# Fitting a nanobody to a hydrogenase subunit D domain protein

A lysine projects from a helix of the target, offering a charged tip and a long hydrocarbon stem one turn away from a phenylalanine. It marks the site where a nanobody (VHH) is modelled against an F420-non-reducing hydrogenase iron-sulfur subunit D domain-containing protein. All structures and binding outcomes here are computer predictions, not measurements.

Target sequence: MSFEPKLMGFLCNWCSYAGADLAGVSRYQYPPEIRIVKVMCSARVDPDIVLEMFIQGADGVFVGGCHIGDCHYIKGNYYAQQRMKVVKKLLAKCGLELERLRLEWVSASEGERFAKLMTEFTAQVSELGPSPVSGEQPDIKKLKLLFAAKNVVEDVRVRSLLGKYVEFYEKGNVFGRKMSEEELDGLLDSAMDDEFARVNILLAASNKPVSVKELATTLNLPAKRVLQHIVTLKDRDLMKVSRIEGATPFYQSAQSVRIGGE

Starting nanobody: QLQLQESGPGLVKPSETLSLTCTVSGGSISSSGYAWGWIRQPPGKGLEWIGHILRGDATEYEPSLENRVTISVDTSKNQFSLKLSSVTAADTAVYYCARSKELFEVDHRGQGTLVTVSS

Modelled complex:
Amino acid sequence: MSFEPKLMGFLCNWCSYAGADLAGVSRYQYPPEIRIVKVMCSARVDPDIVLEMFIQGADGVFVGGCHIGDCHYIKGNYYAQQRMKVVKKLLAKCGLELERLRLEWVSASEGERFAKLMTEFTAQVSELGPSPVSGEQPDIKKLKLLFAAKNVVEDVRVRSLLGKYVEFYEKGNVFGRKMSEEELDGLLDSAMDDEFARVNILLAASNKPVSVKELATTLNLPAKRVLQHIVTLKDRDLMKVSRIEGATPFYQSAQSVRIGGE
Amino acid sequence: QLQLQESGPGLVKPSETLSLTCTVSGGSISSSGYAWGWIRQPPGKGLEWIGHILRGDATEYEPSLENRVTISVDTSKNQFSLKLSSVTAADTAVYYCARSKELFEVDHRGQGTLVTVSS
């Protein structure tokens, strides 16, 4: 019948959550479908937490923080902005609409604006319809991609690159040829793309052996890049040669034969 | 410390349903980022993946077994189960329950339980 979206709100204690309280006290109505979780700072809303909400079937996630430059914890809204940019890139890779994630800046005095934003977000997600992974019959391929996206944001190299943004937001770009934010963005994008491609290779090879040529076509990647990923996956004991037909090796995920990392 | 323990009948007649339960202790089957599944080892053969359940409700099964297998979760008992219908002698194996991290890597498994399909 009518679709009621499952919405999660992560609201900063100092600004957005206080604005939500003001909206309630001032009788500004906002949709009851949104569940509110108070956080000390929007920077504490890690990408993996947002991705977990989508894995669990949330139709939309709202993150509320302080206006840029006004964060009680100094640079929290800059970190939140960068982290939500990462999540949106991963949602696109998983085939979810970017509009399902919204980051807004709402001060404690903006109860009416908060109610308006909640109403707009609820309407936006209602128009999109249920997440492809919600309900009892989720799109399994997209659900596995969301799990993969969560693994990407937990990867050591990706985490290290995310941490380097501290130099731009707290310490500035000092003399001495420090990396630019654009260069850091590029390294982060490359790291995320590499790790996500490797998960897609594993997914494609989980039920049947595949060749490098097949993977290159499926993933729209140069065969050399696919082979490099396969070498990395073999080094991690996640992939094996399944058979060789003529001069062509075929690779398969080691998932069905791996136990306890032996 | 997380532990998994299989339980269920060790003997099943042909054409009947094999039914096993995995009890999880020292951790929660509701933990994020894990798949909970079943693998087996027929006599003299390597390990075969049967299937797993993601998020407690999203199942994926080995294609050759798909029409005979059901994996389910009982979060109140911290358990998940395997049902394999219409068994034959080919289904005789040691059955293991397992937790997989990052979709593809088993990081914990049970001791295994032998199920024999015999008249």

Residues are numbered sequentially along each chain, not by an antibody convention. Each trial mutates the incumbent, the best design so far, and is compared with it.

## Trial 1

Q: Binder Glu60 in CDR2 forms a salt bridge with target Lys144, while Val106 in CDR3 grazes target Arg258. What do Glu60→Val and Val106→Glu do together?

A: Predicted affinity decreases sharply, and the variant cannot be placed reliably on the target. Losing the salt bridge is a plausible cause, but the two mutations are not separated.

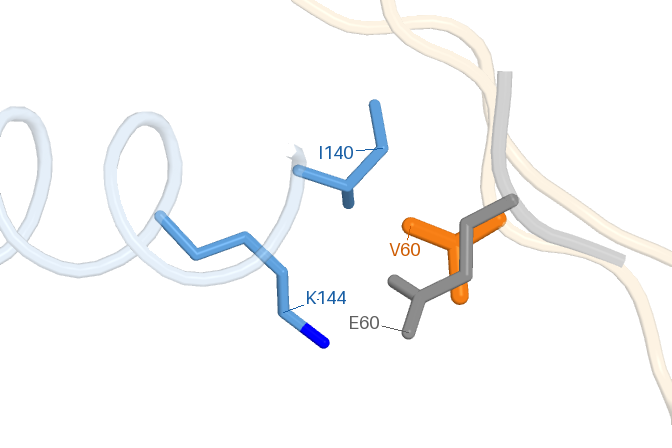
Glu60→Val laid onto the incumbent's pose near target Ile140 and Lys144, with the old side chain gray, the new one orange and target residues blue. In every panel, a dashed line is a polar contact in that particular model; only those that persist from model to model count as bonds in the text.

## Trial 2

Q: Asp57 in CDR2 only brushes target Gly135 and Glu136. How does the longer, uncharged side chain of Asp57→Gln fare?

A: Predicted affinity is lower, with no dependable pose. The aspartate's faint contacts do not explain the loss.

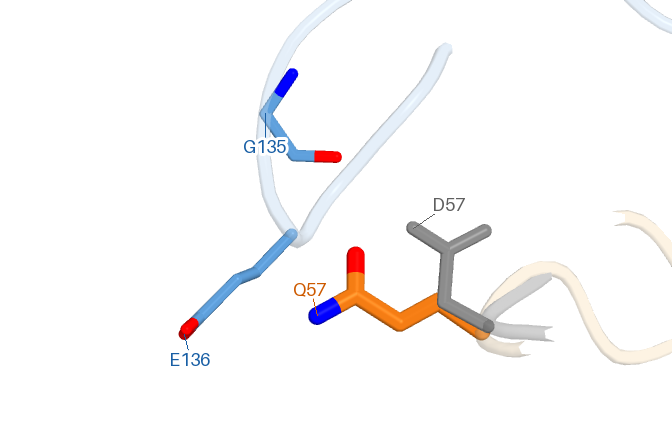
Asp57→Gln overlaid on the incumbent's pose beside target Gly135 and Glu136.

## Trial 3

Q: Glu102 in CDR3 just reaches Asn151 on a target helix. What follows from Glu102→Phe?

A: Predicted affinity increases, and this variant becomes the incumbent. The ring rests against target Asn151 and Glu195. It probably covers more surface, and the change may also relieve repulsion from that acidic target residue.

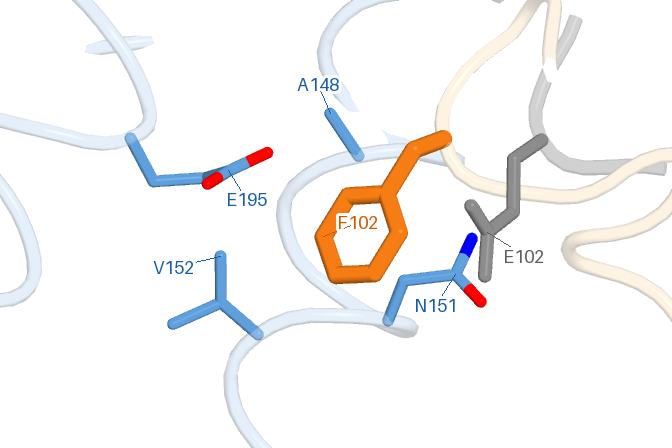
Glu102→Phe among target Ala148, Asn151, Val152 and Glu195.

## Trial 4

Q: Binder Glu60 touches target Ile140 and pairs with Lys144; binder Phe102 lies against target Asn151 and Glu195. What happens with Glu60→Ile and Phe102→Gly?

A: Predicted affinity is far lower, and no trustworthy pose emerges. A charge pair and an aromatic contact are removed at once, so either or both could be responsible.

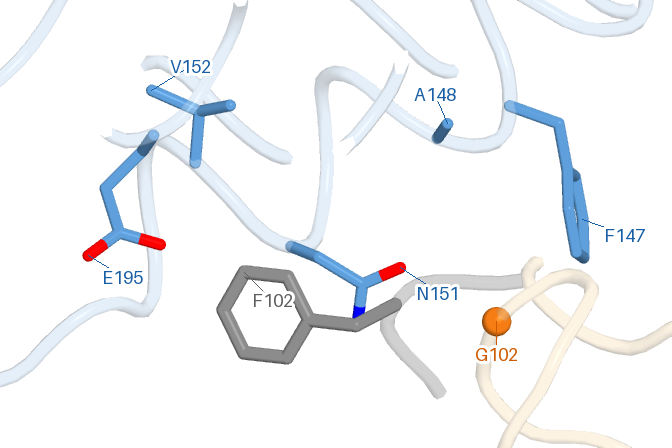
Phe102→Gly with target Phe147, Asn151, Val152 and Glu195.

## Trial 5

Q: Arg55 in CDR2 hydrogen-bonds to the target backbone at Ile55, Val133 and Gly135, and also meets target Gln56, Pro138 and Leu143. Binder Val106 contacts target Ile259. How do Arg55→Trp and Val106→Arg compare?

A: There is a large decrease in predicted affinity, and the placement becomes uncertain. Tryptophan cannot reproduce arginine's fan of hydrogen-bond donors, a likely cost, although the new charge at 106 may contribute.

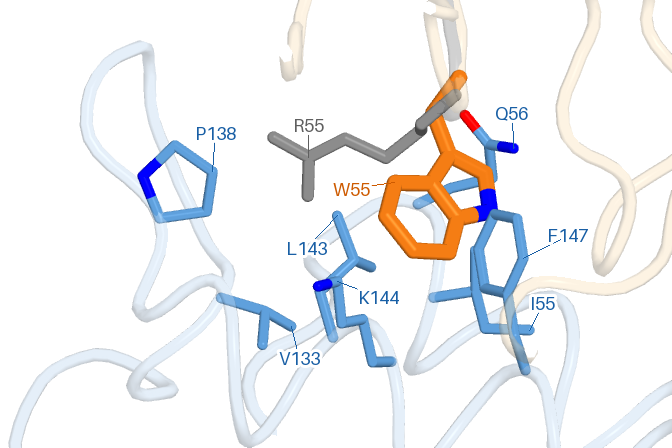
Arg55→Trp laid onto the incumbent's pose among target Ile55, Gln56, Val133, Pro138 and Leu143.

## Trial 6

Q: Tyr34 in CDR1 skims target Phe147, and Ala58 in CDR2 sits loosely near target Pro138, Ile140 and Leu143. What comes of Tyr34→Val with Ala58→Tyr?

A: Predicted affinity is higher, and both mutations are carried forward. Val34 still only skims Phe147, while Tyr58 settles against target Ile140. Binder Phe102 gains a backbone hydrogen bond to target Asn151, and binder Glu105 meets target Leu238, though Leu54 and Arg55 in CDR2 give up some packing. The ring at 58 plausibly covers hydrophobic surface better than alanine, but neither mutation can take sole credit.

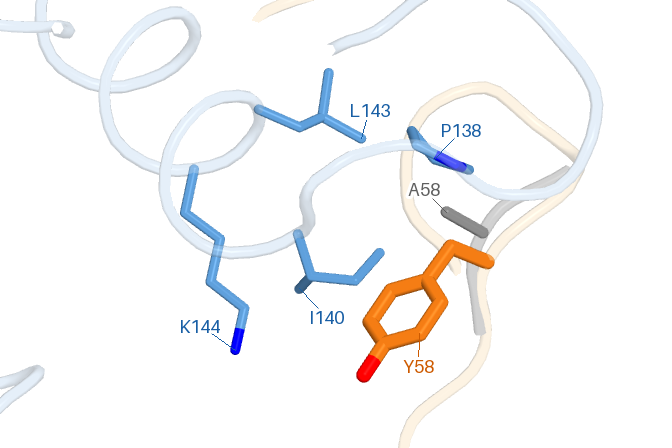
Ala58→Tyr beside target Pro138, Ile140, Leu143 and Lys144.

## Trial 7

Q: Binder Val106 now makes only glancing contact with target Ser256, Arg258 and Ile259. What does Val106→His do?

A: Predicted affinity decreases. The histidine leans on target Ile259 and forms a backbone-to-backbone hydrogen bond with Gly260, while binder Lys101 gains a salt bridge to target Glu154. However, binder Gly33 and Phe102 lose their backbone bonds to target Asn151, and binder Leu54 leaves target Lys144. Those losses along the helix seem to outweigh the gains.

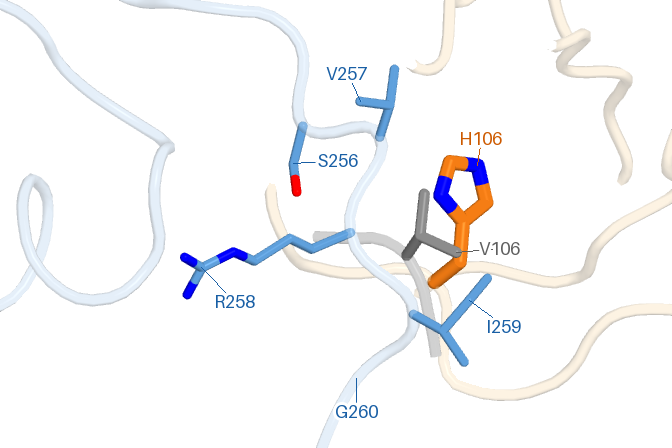
Val106→His alongside target residues Ser256 through Gly260.

## Trial 8

Q: Binder Asp57 has no lasting target contact in this incumbent. What is the effect of Asp57→Leu?

A: Predicted affinity is much lower. Leucine reaches target Glu136, but binder Gly33 loses its bond to target Asn151. The aspartate may help shape CDR2, a role that interface contacts would not reveal.

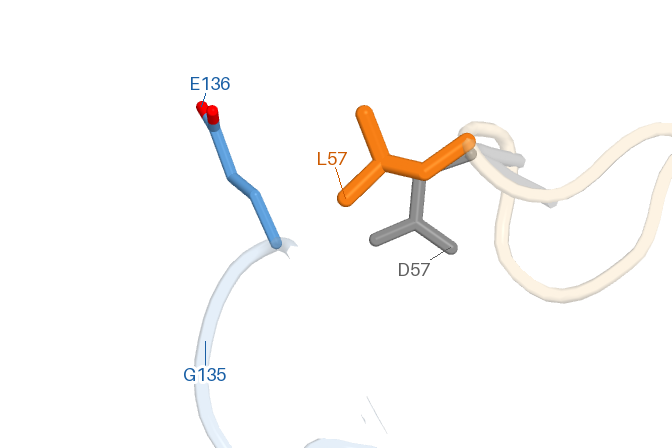
Asp57→Leu next to target Gly135 and Glu136.

## Trial 9

Q: In CDR3, Lys101 lies along target Asn151 and Glu105 against target Leu238. What if Lys101→Thr and Glu105→Asn make both shorter and neutral?

A: The pair decreases predicted affinity greatly. Asn105 keeps the Leu238 contact, but Thr101 hardly reaches Asn151. Binder Gly33 loses its bond to target Asn151, and binder Leu54 parts from target Lys144. Reach or charge may matter at either mutated position.

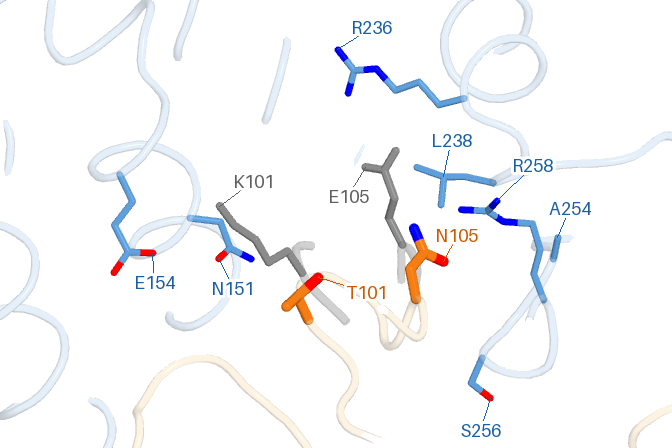
Lys101→Thr and Glu105→Asn with target Asn151, Glu154, Arg236 and Leu238.

## Trial 10

Q: Gly33 in CDR1 hydrogen-bonds through its backbone to target Asn151. How does Gly33→Ile turn out?

A: Predicted affinity decreases steeply. Isoleucine contacts target Glu52, Ile55 and Phe147, but neighboring binder Ser32 loses its hydrogen bond to Glu52 and its contact with Ile55. Binder Leu54 also leaves target Lys144. The added bulk appears to displace its neighbors.

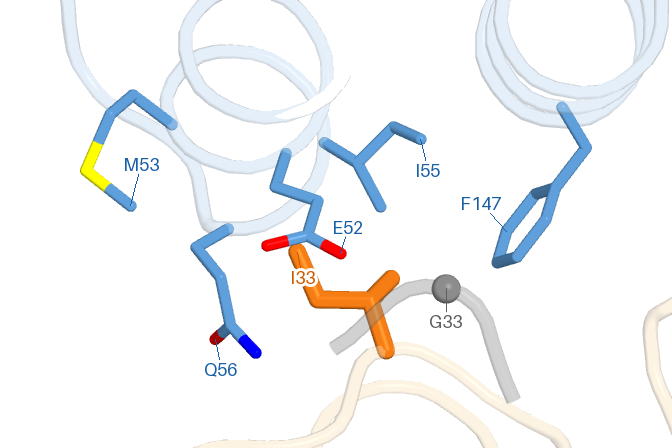
Gly33→Ile near target Glu52, Ile55 and Phe147, with the old binder laid onto the new pose.

## Trial 11

Q: Phe104 in CDR3 nestles against target Leu202 and Gln255 and shares a backbone hydrogen bond with Ser256. Binder Asp107 grazes target Ile259. What results from Phe104→Tyr plus Asp107→Tyr?

A: Together they give lower predicted affinity. Tyr107 meets target Gly260, while Tyr104 merely brushes target Leu238 and Ser256. Despite gains elsewhere in CDR3, binder Gly33 and Phe102 lose their bonds to target Asn151. As in trial 7, reaching the target's tail may unsettle contacts on the helix.

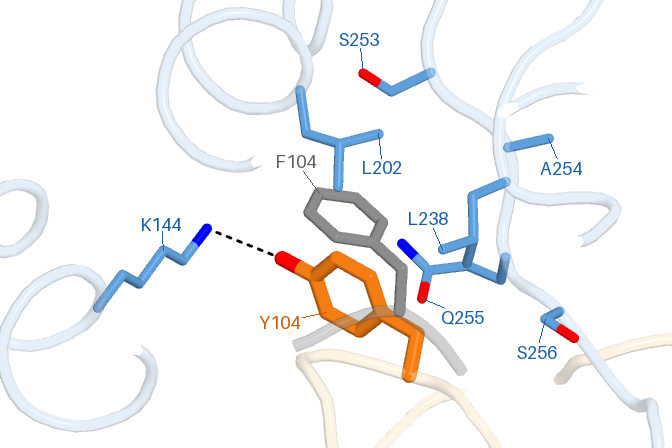
Phe104→Tyr with target Leu202, Leu238, Gln255 and Ser256.

## Trial 12

Q: Binder Tyr58 rests on target Ile140. What does Tyr58→Lys bring?

A: Predicted affinity is far lower, and the pose is unresolved. A flexible, charged chain probably covers the isoleucine poorly and may be repelled by nearby target Lys144.

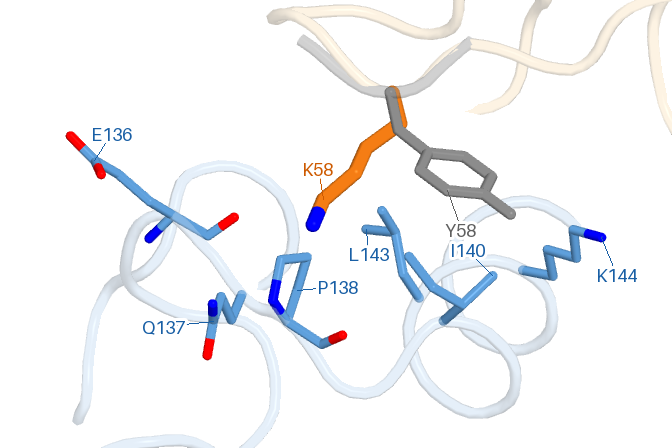
Tyr58→Lys overlaid on the incumbent's pose near target Pro138, Ile140, Leu143 and Lys144.

## Trial 13

Q: Binder Gly33 has no side chain and bonds to target Asn151 through its backbone. What happens with Gly33→Arg?

A: Predicted affinity decreases by a wide margin, and the pose shifts. The arginine hydrogen-bonds to the target backbone at Gln56, Val133 and Gly135, while binder Ser32 loses its hold on target Glu52 and Ile55. Taken with the isoleucine result, this suggests that the incumbent's pose has no room for bulk here, charged or not.

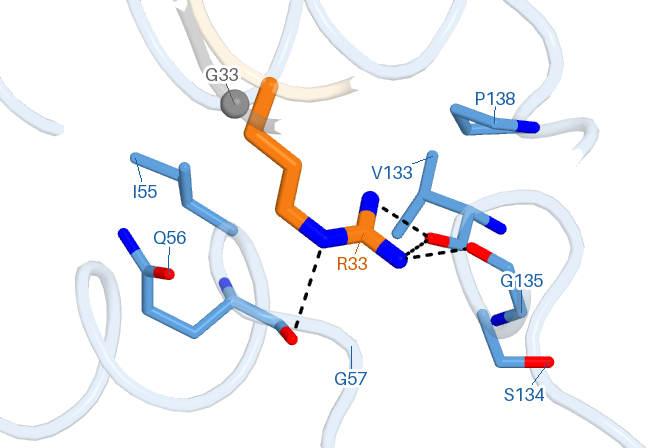
Gly33→Arg near target Gln56, Val133 and Gly135, with the old binder laid onto the new pose.

## Trial 14

Q: Binder Phe104 contacts target Leu202 and Gln255, with a backbone bond to Ser256. What does Phe104→Tyr do alone?

A: Predicted affinity is essentially unchanged, so the incumbent keeps phenylalanine. Tyrosine preserves those contacts and adds a hydrogen bond to target Lys144, which may only repay the cost of taking its hydroxyl out of water. The loss in trial 11 therefore points to Asp107→Tyr, alone or in combination.

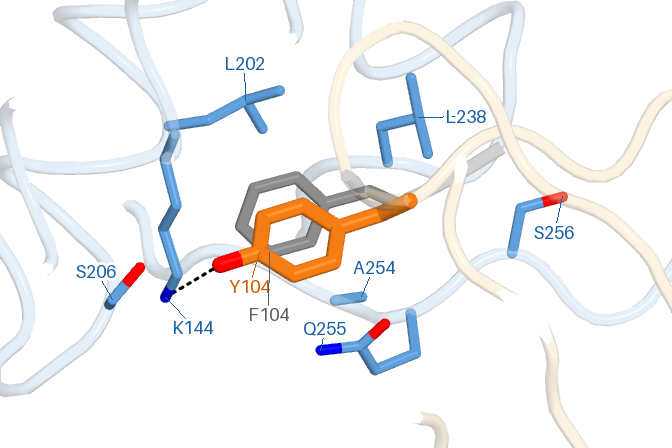
Phe104→Tyr with target Lys144, Leu202, Gln255 and Ser256.

## Trial 15

Q: Binder Asp57 makes no consistent contact with the target. What follows when Asp57→Gly removes its side chain?

A: Predicted affinity is much lower, with no reliable placement. Glutamine, leucine and glycine all fall short, suggesting that aspartate contributes through loop shape or charge. Direct contacts offer no explanation.

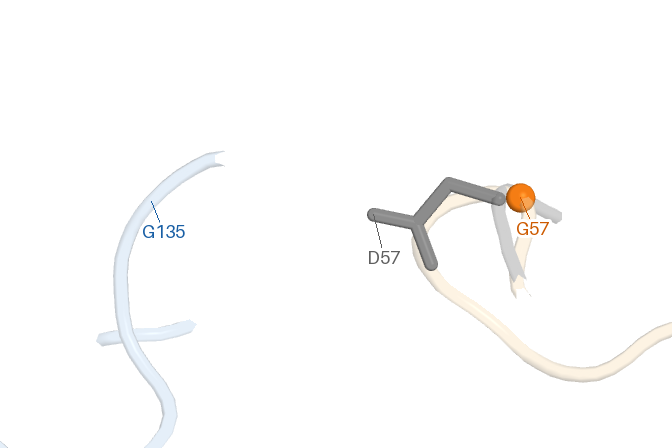
Asp57→Gly laid onto the incumbent's pose beside target Gly135.

## Trial 16

Q: Leu103 in CDR3 sits against target Lys144 and Phe147. How does the isomer swap Leu103→Ile fare?

A: Predicted affinity increases, making this the incumbent. Isoleucine keeps the same partners, while binder Phe104 trades target Gln255 for Leu203. Branching closer to the backbone may steer the neighboring ring toward more hydrophobic surface.

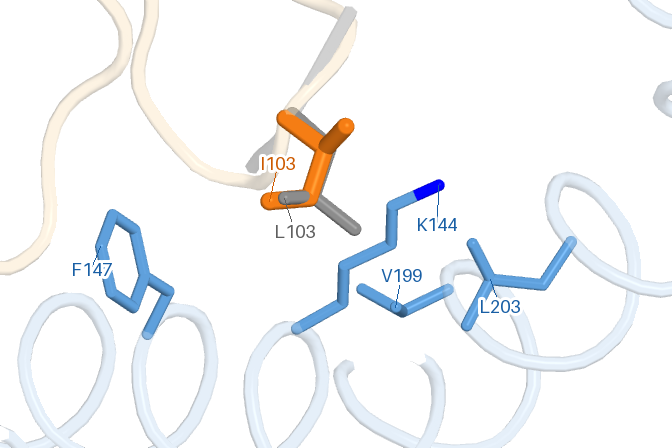
Leu103→Ile among target Lys144, Phe147, Val199 and Leu203.

## The best design

The trial 16 variant is best overall, carrying Tyr34→Val, Ala58→Tyr, Glu102→Phe and Leu103→Ile. Its predicted affinity is far higher than the start's, and its interface is modelled with confidence.

Final nanobody: QLQLQESGPGLVKPSETLSLTCTVSGGSISSSGVAWGWIRQPPGKGLEWIGHILRGDYTEYEPSLENRVTISVDTSKNQFSLKLSSVTAADTAVYYCARSKFIFEVDHRGQGTLVTVSS

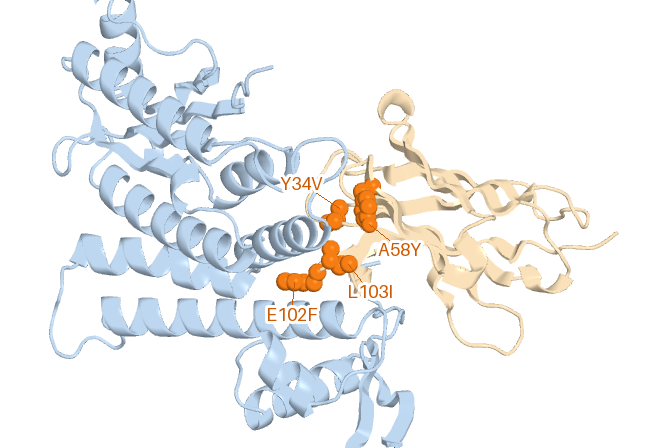
The whole final complex, with the target pale blue, the binder pale orange and side chains that differ from the start as orange spheres.

## What this target wants

The predictions favor a hydrophobic stretch of CDR3 against the target's helices. Binder Phe102 covers target Ala148, Asn151, Val152, Glu195 and Val199. Binder Ile103 meets target Lys144 and Phe147, and binder Phe104 meets target Leu202 and Leu203. Tyrosine serves about equally at 104 when tested beside Leu103.

Around this core, the favored binder keeps Arg55 to donate hydrogen bonds to the target backbone, Tyr58 to cover target Ile140, and Glu60 to pair with target Lys144. It also keeps long, charged Lys101 and Glu105, the latter bridging to target Arg236. Support for positions 55, 60, 101 and 105 comes from contacts and paired mutations, so their individual weights are uncertain.

The predictions disfavor bulk at binder Gly33, lysine at 58, and replacing Asp57, however idle it looks. They also argue against new contacts near the target's tail when these cost the backbone hydrogen bonds to target Asn151.